# Side chains at an antibody interface with YigI

The target was the medium/long-chain acyl-CoA thioesterase YigI from Pseudomonadota.

Target sequence: MSLSPIQVSQGFNLMLGVQLLDWTAQGVTGQMRLRADMLNSAGIAHGGVYCSLLDFACGVAGCHAPEGEPRKFCVTLSLNTNFIASAVEGDLLTVRARRVGGGSRLFFAEAEIHNEDGALLAKGSGAFRHISPRNQDMRG

Starting antibody Fv, numbered sequentially along each chain: VH: EVQLQQSGAELVKPGASVKLSCTASGFDFTSYAIHWVKQRPEQGLEWIGRIAPANGDARYDPKFQGKATITADTSSNSAYLQVSSLTSEDTAVYYCARRPDSSRALLYWGQGTSVTVSS VL: DIQMTQTTSSLSASLGDRVTISCRASQDISTFLNWYQQKPDGTVKLLIYYASRLQSGVPSRFSGSGSGTDYSLTISNLEQEDVATYFCQQSGDDIYTFGGGTKLEIK

A model of the two together, with the target as the first chain:
């Protein structure tokens, strides 16, 4: 499966700088380098950065479409996050997510974030709702 | 108490191989990369490479590619450095080291293992 | 591969002096620069990380500065226990590299 340099969206996700490394029906892998502007007041990764990576990867994992079919889109209904270990500026964070259930309207996904040492940093699980491409295009 | 305990001194012949061990205690071995550093007599420190024990991912300085092999065994909480085709240039002290949670620097160091390559 | 250069291989100074050790990277390393002290017995200690942050337990007479490609370690009020070799090292890449070291002696 070839890597896709997908512009994940404009705005917030573009600002994060997450790169998709692999995206198949079995799941998604993304990476992001932790920058100084992503730290909390204690000098470690902001919890919101972990949440953003987990939310992005879970949504993308459930929205895989076979080649030649229209892209799928979704919105987050819920996201539960466990913060397990800290990360510091310069760390390379890898997020992996997979769909774990659902149907044509709703899906459930889970994700994990690891650093380049192999340490588990965070886990997330959530519920997502599919939306039509026209509704996504008109959201503002 | 993070500790990195290294194997004892080695006297080895040219052309042979040596395998050095670094046994970890006081932390979750699968959560931290183990780095290896070489120091020849009266010379500077040279980074050889590191391994992430959880998945066996190893990275090397290009000058050690093919010379050094870094492995890990999570059942014994040990990382290993194998140095092959030994020459006098491989006579050195070899250290293992680990980063702290607070930075990417190498805070925790083993005591070093002296390797002497002699005919 | 990022090369780290310490052009001064040895220094001699007096007790109480202020000493500065320089380190240059072959490319911008964005302050991912660490300083280590190696005592004559071979013991290695981390002094400074992220170019300027003092490691816990290290005396405040040690300080680091720099950005981009140029970095320095300063020892104020030199003490006998500071006899050691000092190494810079970059950690901003998946391949780490050390400078050649600067040996400090007290005359």
């Amino acid at each position: 499966m070839s890597l896709s340099p997908i512009q994940v969206s404009q705005g917030f996700n573009l600002m994060l700088g997450v790169q998709l490394l692999d995206w198949t029906a079995q799941g998604v892998t993304g990476q992001m380098r932790l920058r100084a502007d992503m730290l909390n007041s204690a000098g470690i990764a902001h919890g919101g950065v972990y949440c953003s990576l987990l939310d992005f990867a879970c949504g993308v994992a459930g929205c895989h479409a076979p080649e030649g079919e229209p892209r799928k889109f979704c919105v987050t209904l819920s996201l539960n996050t466990n913060f397990i270990a800290s990360a510091v500026e310069g760390d390379l964070l890898t997020v992996r997510a997979r769909r774990v259930g659902g149907g044509s309207r709703l899906f459930f996904a889970e994700a994990e974030i690891h650093n380049e040492d192999g340490a588990l940093l965070a886990k997330g699980s959530g519920a997502f709702r599919h939306i039509s491409p026209r509704n996504q295009d008109m959201r503002g | 108490e993070v500790q990195l305990q290294q194997s004892g001194a080695e006297l080895v012949k040219p052309g042979a191989s040596v395998k050095l061990s670094c046994t970890a205690s006081g932390f979750d071995f699968t959560s931290y990369a183990i780095h290896w550093v070489k120091q020849r007599p009266e010379q500077g420190l040279e980074w050889i490479g590191r391994i992430a024990p959880a998945n066996g991912d190893a990275r090397y300085d290009p000058k050690f590619q093919g010379k050094a092999t870094i492995t890990a065994d999570t059942s014994s909480n040990s990382a290993y450095l194998q140095v092959s085709s030994l020459t006098s240039e491989d006579t050195a002290v070899y250290y293992c080291a680990r980063r702290p949670d607070s930075s990417r620097a190498l805070l925790y160091w083993g005591q070093g293992t002296s390797v002497t390559v002699s005919s | 591969d990022i090369q780290m250069t310490q052009t001064t291989s040895s220094l001699s100074a007096s007790l109480g002096d202020r000493v500065t050790i320089s380190c240059r990277a072959s490319q911008d390393i964005s302050t991912f620069l660490n300083w280590y002290q190696q005592k004559p017995d071979g013991t290695v200690k981390l002094l400074i990380y992220y170019a300027s942050r003092l490691q816990s337990g290290v005396p405040s007479r040690f300080s680091g500065s720099g950005s981009g490609t140029d970095y320095s370690l300063t020892i104020s009020n030199l003490e006998q226990e500071d006899v050691a070799t000092y190494f810079c090292q970059q950690s901003g890449d998946d391949i780490y590299t050390f400078g050649g070291g600067t040996k400090l002696e007290i005359k």

Nothing was measured at the bench, and every structure and binding effect described here is a computed prediction.

## CDR-H1, CDR-H2 and the target's D117 loop

Round 1 introduced VH T30L, VH A52Y and VL R53H. By the model's reckoning, this variant was a far weaker binder than the starting design, which served as the first reference. VH A52 had rested against target D117, while VH T30 only grazed target D117 and G118, and VL R53 grazed target E89. The variant could not be placed reliably, so its own contacts were unknown. A tyrosine may have been too large for the space an alanine had filled, although the three mutations were not tested separately.

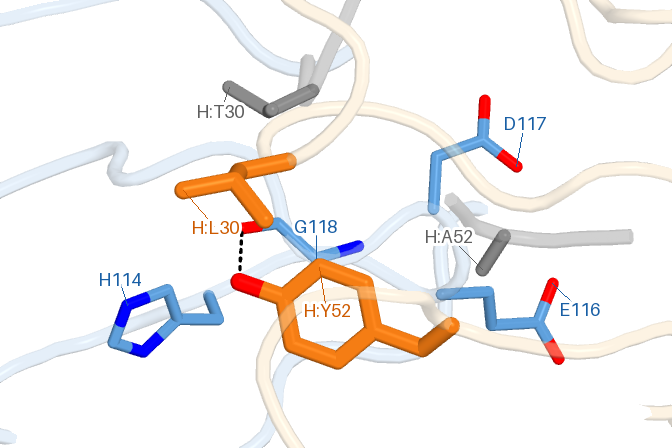
VH A52Y and T30L near target H114, E116, D117 and G118, with old side chains in gray, new ones in orange and target residues in blue. In every panel, a dashed line is a polar contact in that particular model; the description keeps to bonds found in a majority of the models.

Round 2 combined VH S31R, VH D101E and VL Y50A, a set predicted to be favorable for binding. VH S31 had hardly reached target D117 and A119, whereas the longer arginine lay against A119 and hydrogen-bonded to the backbone of target L120. VH E101, one methylene longer than the aspartate that had brushed target S86 and V88, formed a hydrogen bond to S86. VL Y50A gave up both packing against target E89 and a hydrogen bond to its backbone. The added reach on VH plausibly outweighed that loss, and all three mutations entered the reference.

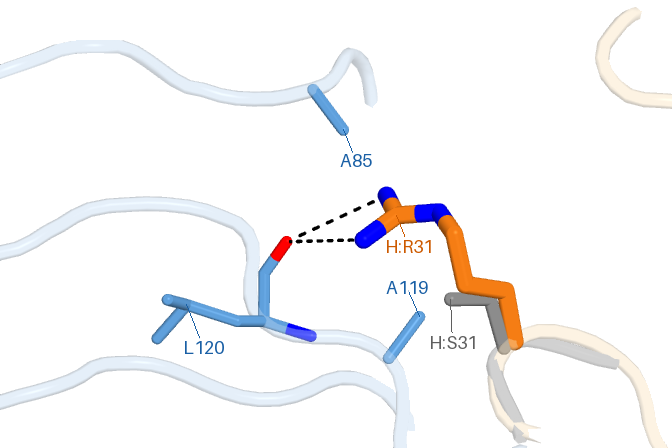
VH S31R with target A85, A119 and L120.

## The antibody's arginines and target D91 and E116

Round 3 made VH A52S, P53Y and R104K, giving a variant expected to bind much less tightly than the reference. No dependable pose emerged. VH P53 had made no lasting contact and VH A52 had packed against target D117, but VH R104 had done much more. Despite lying near the positive target R33, it formed salt bridges with target D91 and E116, packed against target G90 and hydrogen-bonded to that glycine's backbone. Lysine keeps the charge but lacks the broad guanidinium group that can serve several partners at once. That was one possible cause, and losing the proline might also have reshaped CDR-H2.

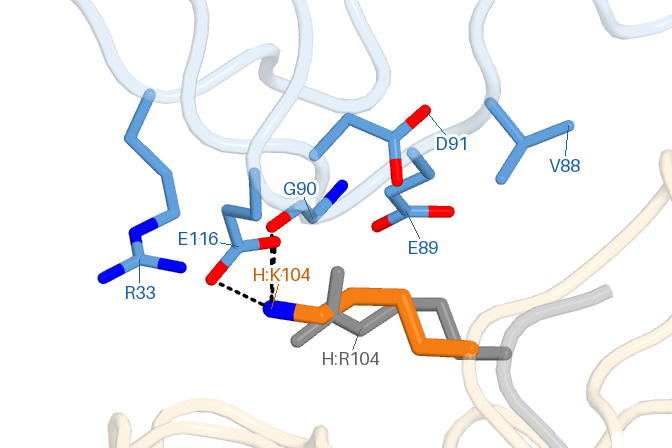
VH R104K among target R33, V88, E89, G90, D91 and E116.

In round 4, with VH R50W, N55H and R104Y, predicted binding worsened sharply. VH R50 had donated a hydrogen bond to the backbone of target E116, and VH N55 had just skimmed target G118. The model found no convincing arrangement for the new complex. Aromatic rings could not replace the salt bridges of VH R104, and removing two positive charges probably suited this acidic surface poorly.

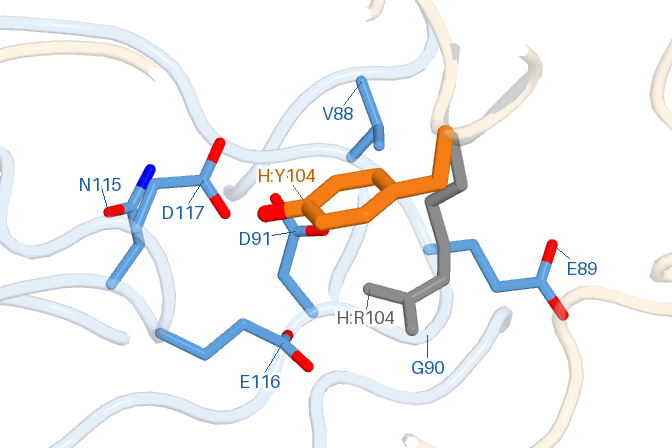
VH R104Y, laid onto the reference pose, with target V88, E89, G90, D91, N115, E116 and D117.

Round 5 brought VH Y32R, VH R99D and VL D94P, and the model judged the result a far weaker binder than the reference. VH Y32 had been at the fringe of target D117, and VL D94 had sat near the like-charged target E116. The clearest suspect was VH R99D, which put a negative charge where an arginine had formed a salt bridge with target D91. With three changes and no trustworthy pose, this remained an inference.

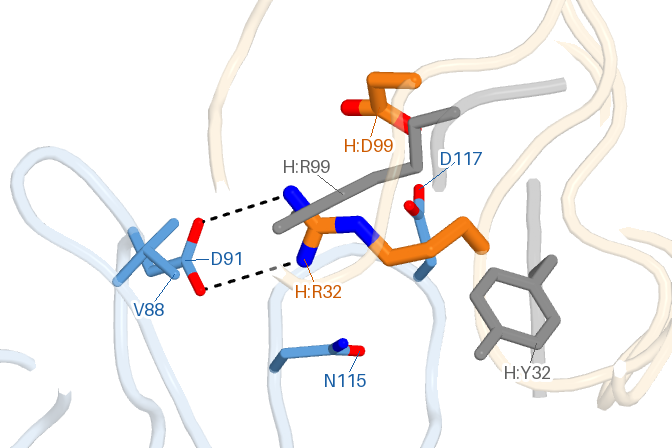
VH Y32R and R99D with target V88, D91, N115 and D117.

Round 6 tested VH T30M, R50E and E101M, which together were computed to be strongly unfavorable for binding. The complex was too uncertain to read. VH T30 had contributed little contact, but the other two residues had made hydrogen bonds, VH R50 to the target E116 backbone and VH E101 to target S86. Glutamate cannot donate to a backbone carbonyl as arginine does, and it may also have been repelled by target E116 and D117.

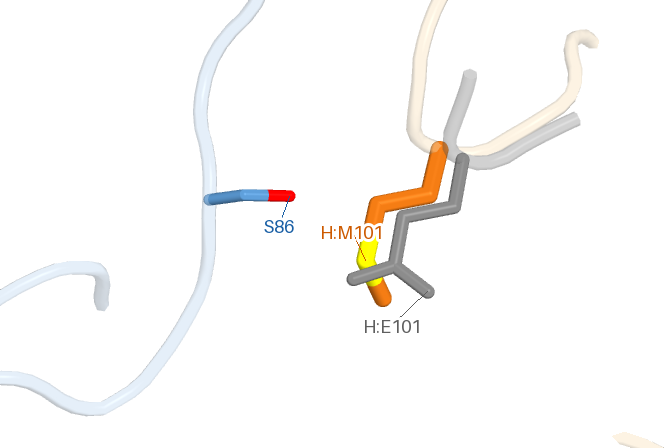
VH E101M, laid onto the reference pose, beside target S86.

Round 7 joined VH A33S, VH R99F and VL F32P in a variant predicted to bind far less tightly than the reference. VH A33 had packed against target D117 and hydrogen-bonded to it through its own backbone, while VL F32 had covered target E89 and G90. No credible pose showed what became of these contacts. Phenylalanine could not retain the salt bridge from VH R99 to target D91, and proline might have distorted CDR-L1, so either could have contributed.

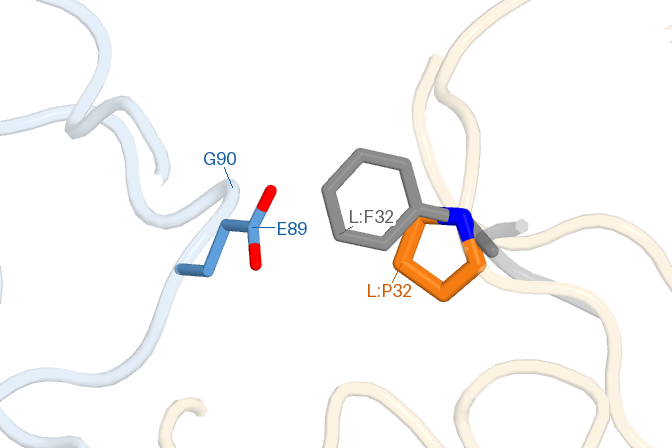
VL F32P, laid onto the reference pose, with target E89 and G90.

## The rim of the site and its small residues

In round 8, with the single mutation VL S30G, modelled binding improved. Neither serine nor glycine kept up any contact with the target, so the contacts did not explain the gain. Glycine permits backbone angles that other residues disfavor, which might have helped CDR-L1 settle. The mutation was carried forward in the reference.

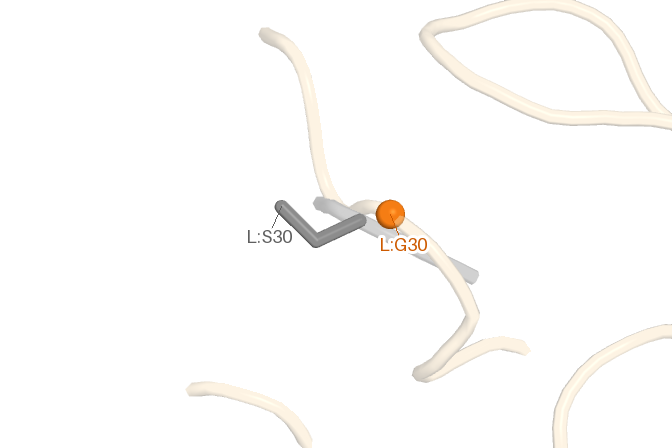
VL S30G, with no target residue close enough to be drawn.

Round 9 introduced VH A33I, VH R50Y and VL T31V. By the model's reckoning, this was a much weaker binder than the reference, and its position on the target was unresolved. A branched isoleucine may have crowded target D117 where VH A33 had fitted closely. The variant also lacked the arginine that had bonded to the target E116 backbone, and the hydroxyl of VL T31, a residue lightly touching target E89.

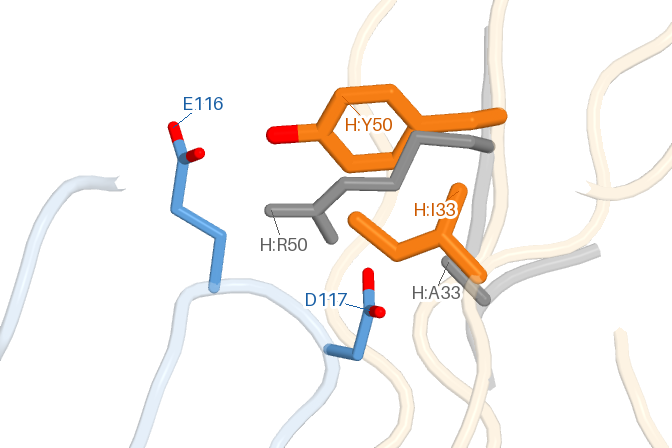
VH A33I and R50Y with target E116 and D117.

Round 10 made VH A52W, VH S102G and VL F32I, a combination predicted to be highly unfavorable for binding. VH S102 had only brushed target V88, whereas VH A52 had packed against target D117 and VL F32 against target E89 and G90. No reliable complex was obtained. As with tyrosine in round 1, a large ring at VH 52 could have obstructed the approach of the D117 loop, though the accompanying mutations might have shared the blame.

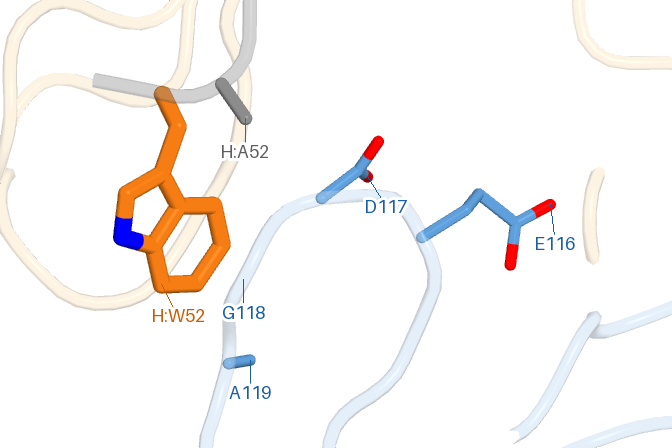
VH A52W with target E116, D117, G118 and A119.

Round 11 combined VH T30Y, VH S103D and VL F32Y, and the variant was expected to hold the target far less tightly than the reference. It too lacked a believable pose. VH T30 and S103 had been marginal contacts, the latter with target V88. An aspartate beside VH R104 might have weakened that arginine's attraction to the target's acids, and a hydroxyl added to VL F32 might have fitted poorly against target E89 and G90. The contacts could not distinguish these possibilities.

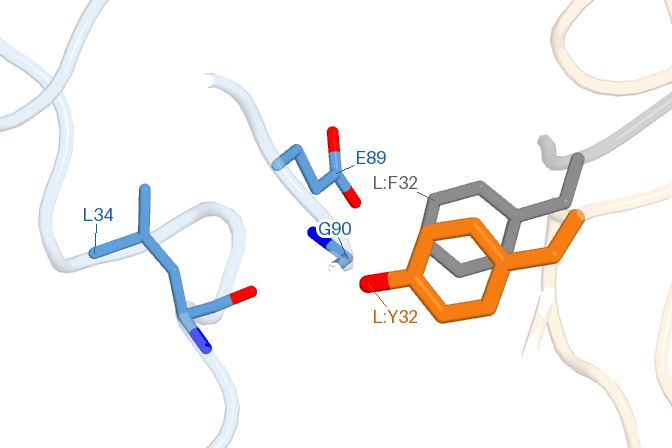
VL F32Y with target L34, E89 and G90.

In round 12, with VH A33R, R50Y and E101F, computed binding fell steeply and the model could not settle on a complex. Arginine at VH 33 might seem a natural partner for target D117, but a complementary charge helps only if there is room for it, and the alanine had already been in close contact. The side chains that had hydrogen-bonded to the target E116 backbone and to target S86 were replaced as well.

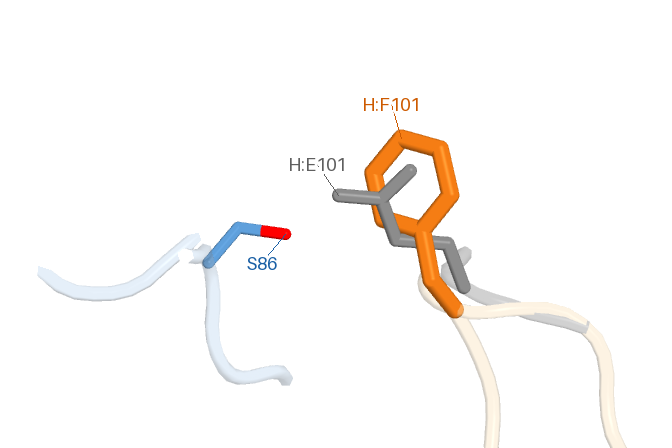
VH E101F, laid onto the reference pose, beside target S86.

## Around target E89, G90 and R33, and across to D117

Round 13 brought VH E101N, VL F32L and VL D93S, and the model rated the variant a stronger binder than the reference. VL L32 preserved the phenylalanine's packing against target E89 and G90, and neighboring VL T31 gained a hydrogen bond to E89. VL S93 lightly touched target R33, where the aspartate had made no persistent contact.

There were losses too. VH N101 gave up the bond to target S86 and merely grazed target V88, VH R31 lost its bond to the target L120 backbone, and VH A54 stopped packing against target G118. Shedding two negative charges opposite an acidic site may have more than compensated, but no mutation could be credited individually. All three passed into the reference.

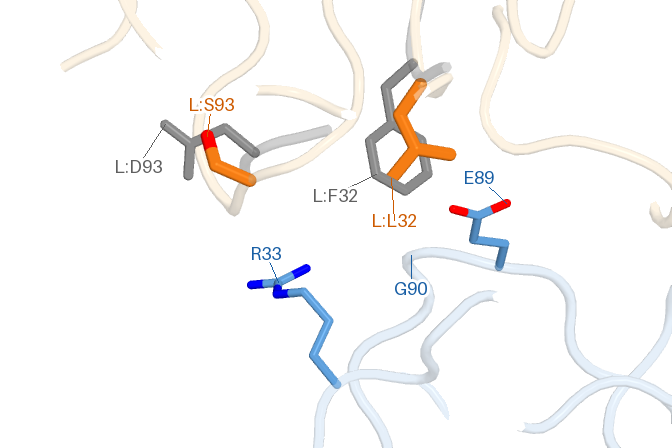
VL F32L and D93S with target R33, E89 and G90.

Round 14 tested VL L32R alone, which was predicted to be unfavorable for binding. The arginine still packed against target E89, but it formed no salt bridge there and lost the leucine's contact with target G90. This suggested that nonpolar coverage of the glycine mattered more at this position than an extra positive charge.

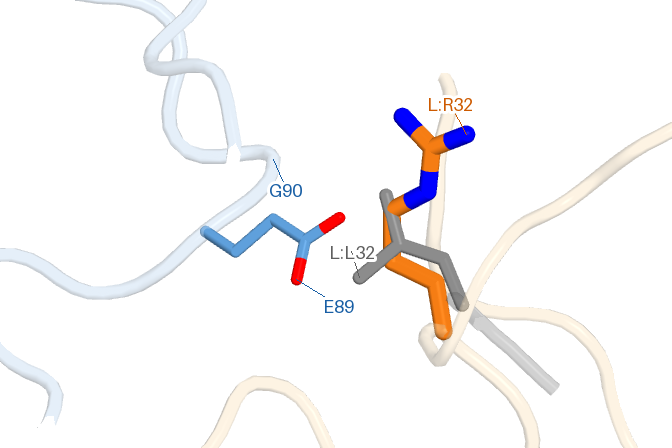
VL L32R with target E89 and G90.

Round 15 made VH T30N, VH A52S and VL S93T, yielding a variant expected to bind less tightly than the reference. VH N30 grazed target D117 and G118 as threonine had, and VL T93 touched target R33 as lightly as serine had. VH S52 kept the packing against target D117 and even added a hydrogen bond to the target E116 backbone. The contacts therefore did not explain the decline, although the cost of stripping water from a hydroxyl can cancel the benefit of a new bond.

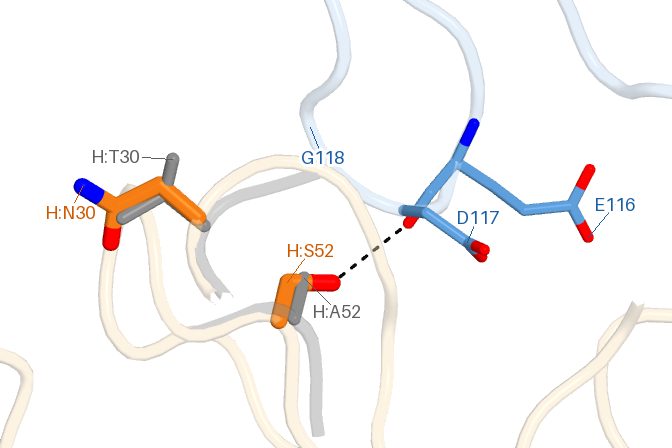
VH A52S and T30N with target E116, D117 and G118.

## The interface as a whole

The best design was the one from round 13, with a confidently modelled interface and predicted binding far stronger than at the start. It carried VH S31R and D101N, together with VL S30G, F32L, Y50A and D93S.

Its sequence: VH: EVQLQQSGAELVKPGASVKLSCTASGFDFTRYAIHWVKQRPEQGLEWIGRIAPANGDARYDPKFQGKATITADTSSNSAYLQVSSLTSEDTAVYYCARRPNSSRALLYWGQGTSVTVSS VL: DIQMTQTTSSLSASLGDRVTISCRASQDIGTLLNWYQQKPDGTVKLLIYAASRLQSGVPSRFSGSGSGTDYSLTISNLEQEDVATYFCQQSGSDIYTFGGGTKLEIK

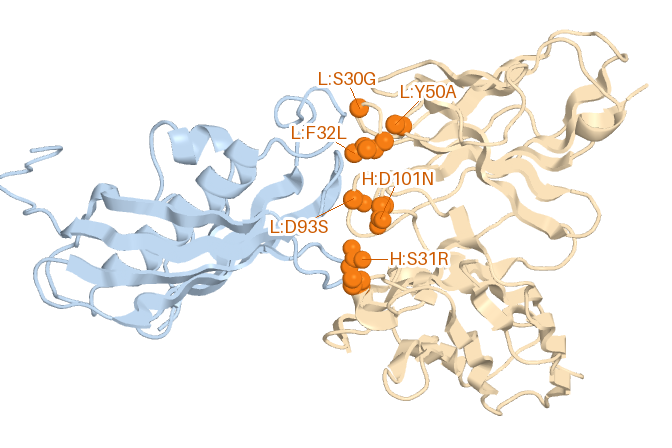
The whole final complex, with the target in pale blue, the antibody in pale orange and side chains that differ from the start as orange spheres.

The predictions favored arginines facing the target's acidic center: VH R99 paired with target D91, VH R104 bridging target D91 and E116 while lying against G90, and VH R50 bonded to the target E116 backbone. They favored alanines at VH 33 and 52 against target D117, and leucine at VL 32 over target E89 and G90. Around this core, VH R31 packed against target A119, VL T31 hydrogen-bonded to target E89, and VL D94 formed a salt bridge with target R33 despite its proximity to target E116. The best design also had glycine at VL 30 and neutral polar residues at VH 101 and VL 93.

The predictions argued against replacing the three central arginines, adding bulk beside target D117, or bringing more negative charge toward the acidic patch, though these lessons came from mutations made in groups. The one isolated warning was against arginine at VL 32, where the model preferred a nonpolar side chain that covered target G90.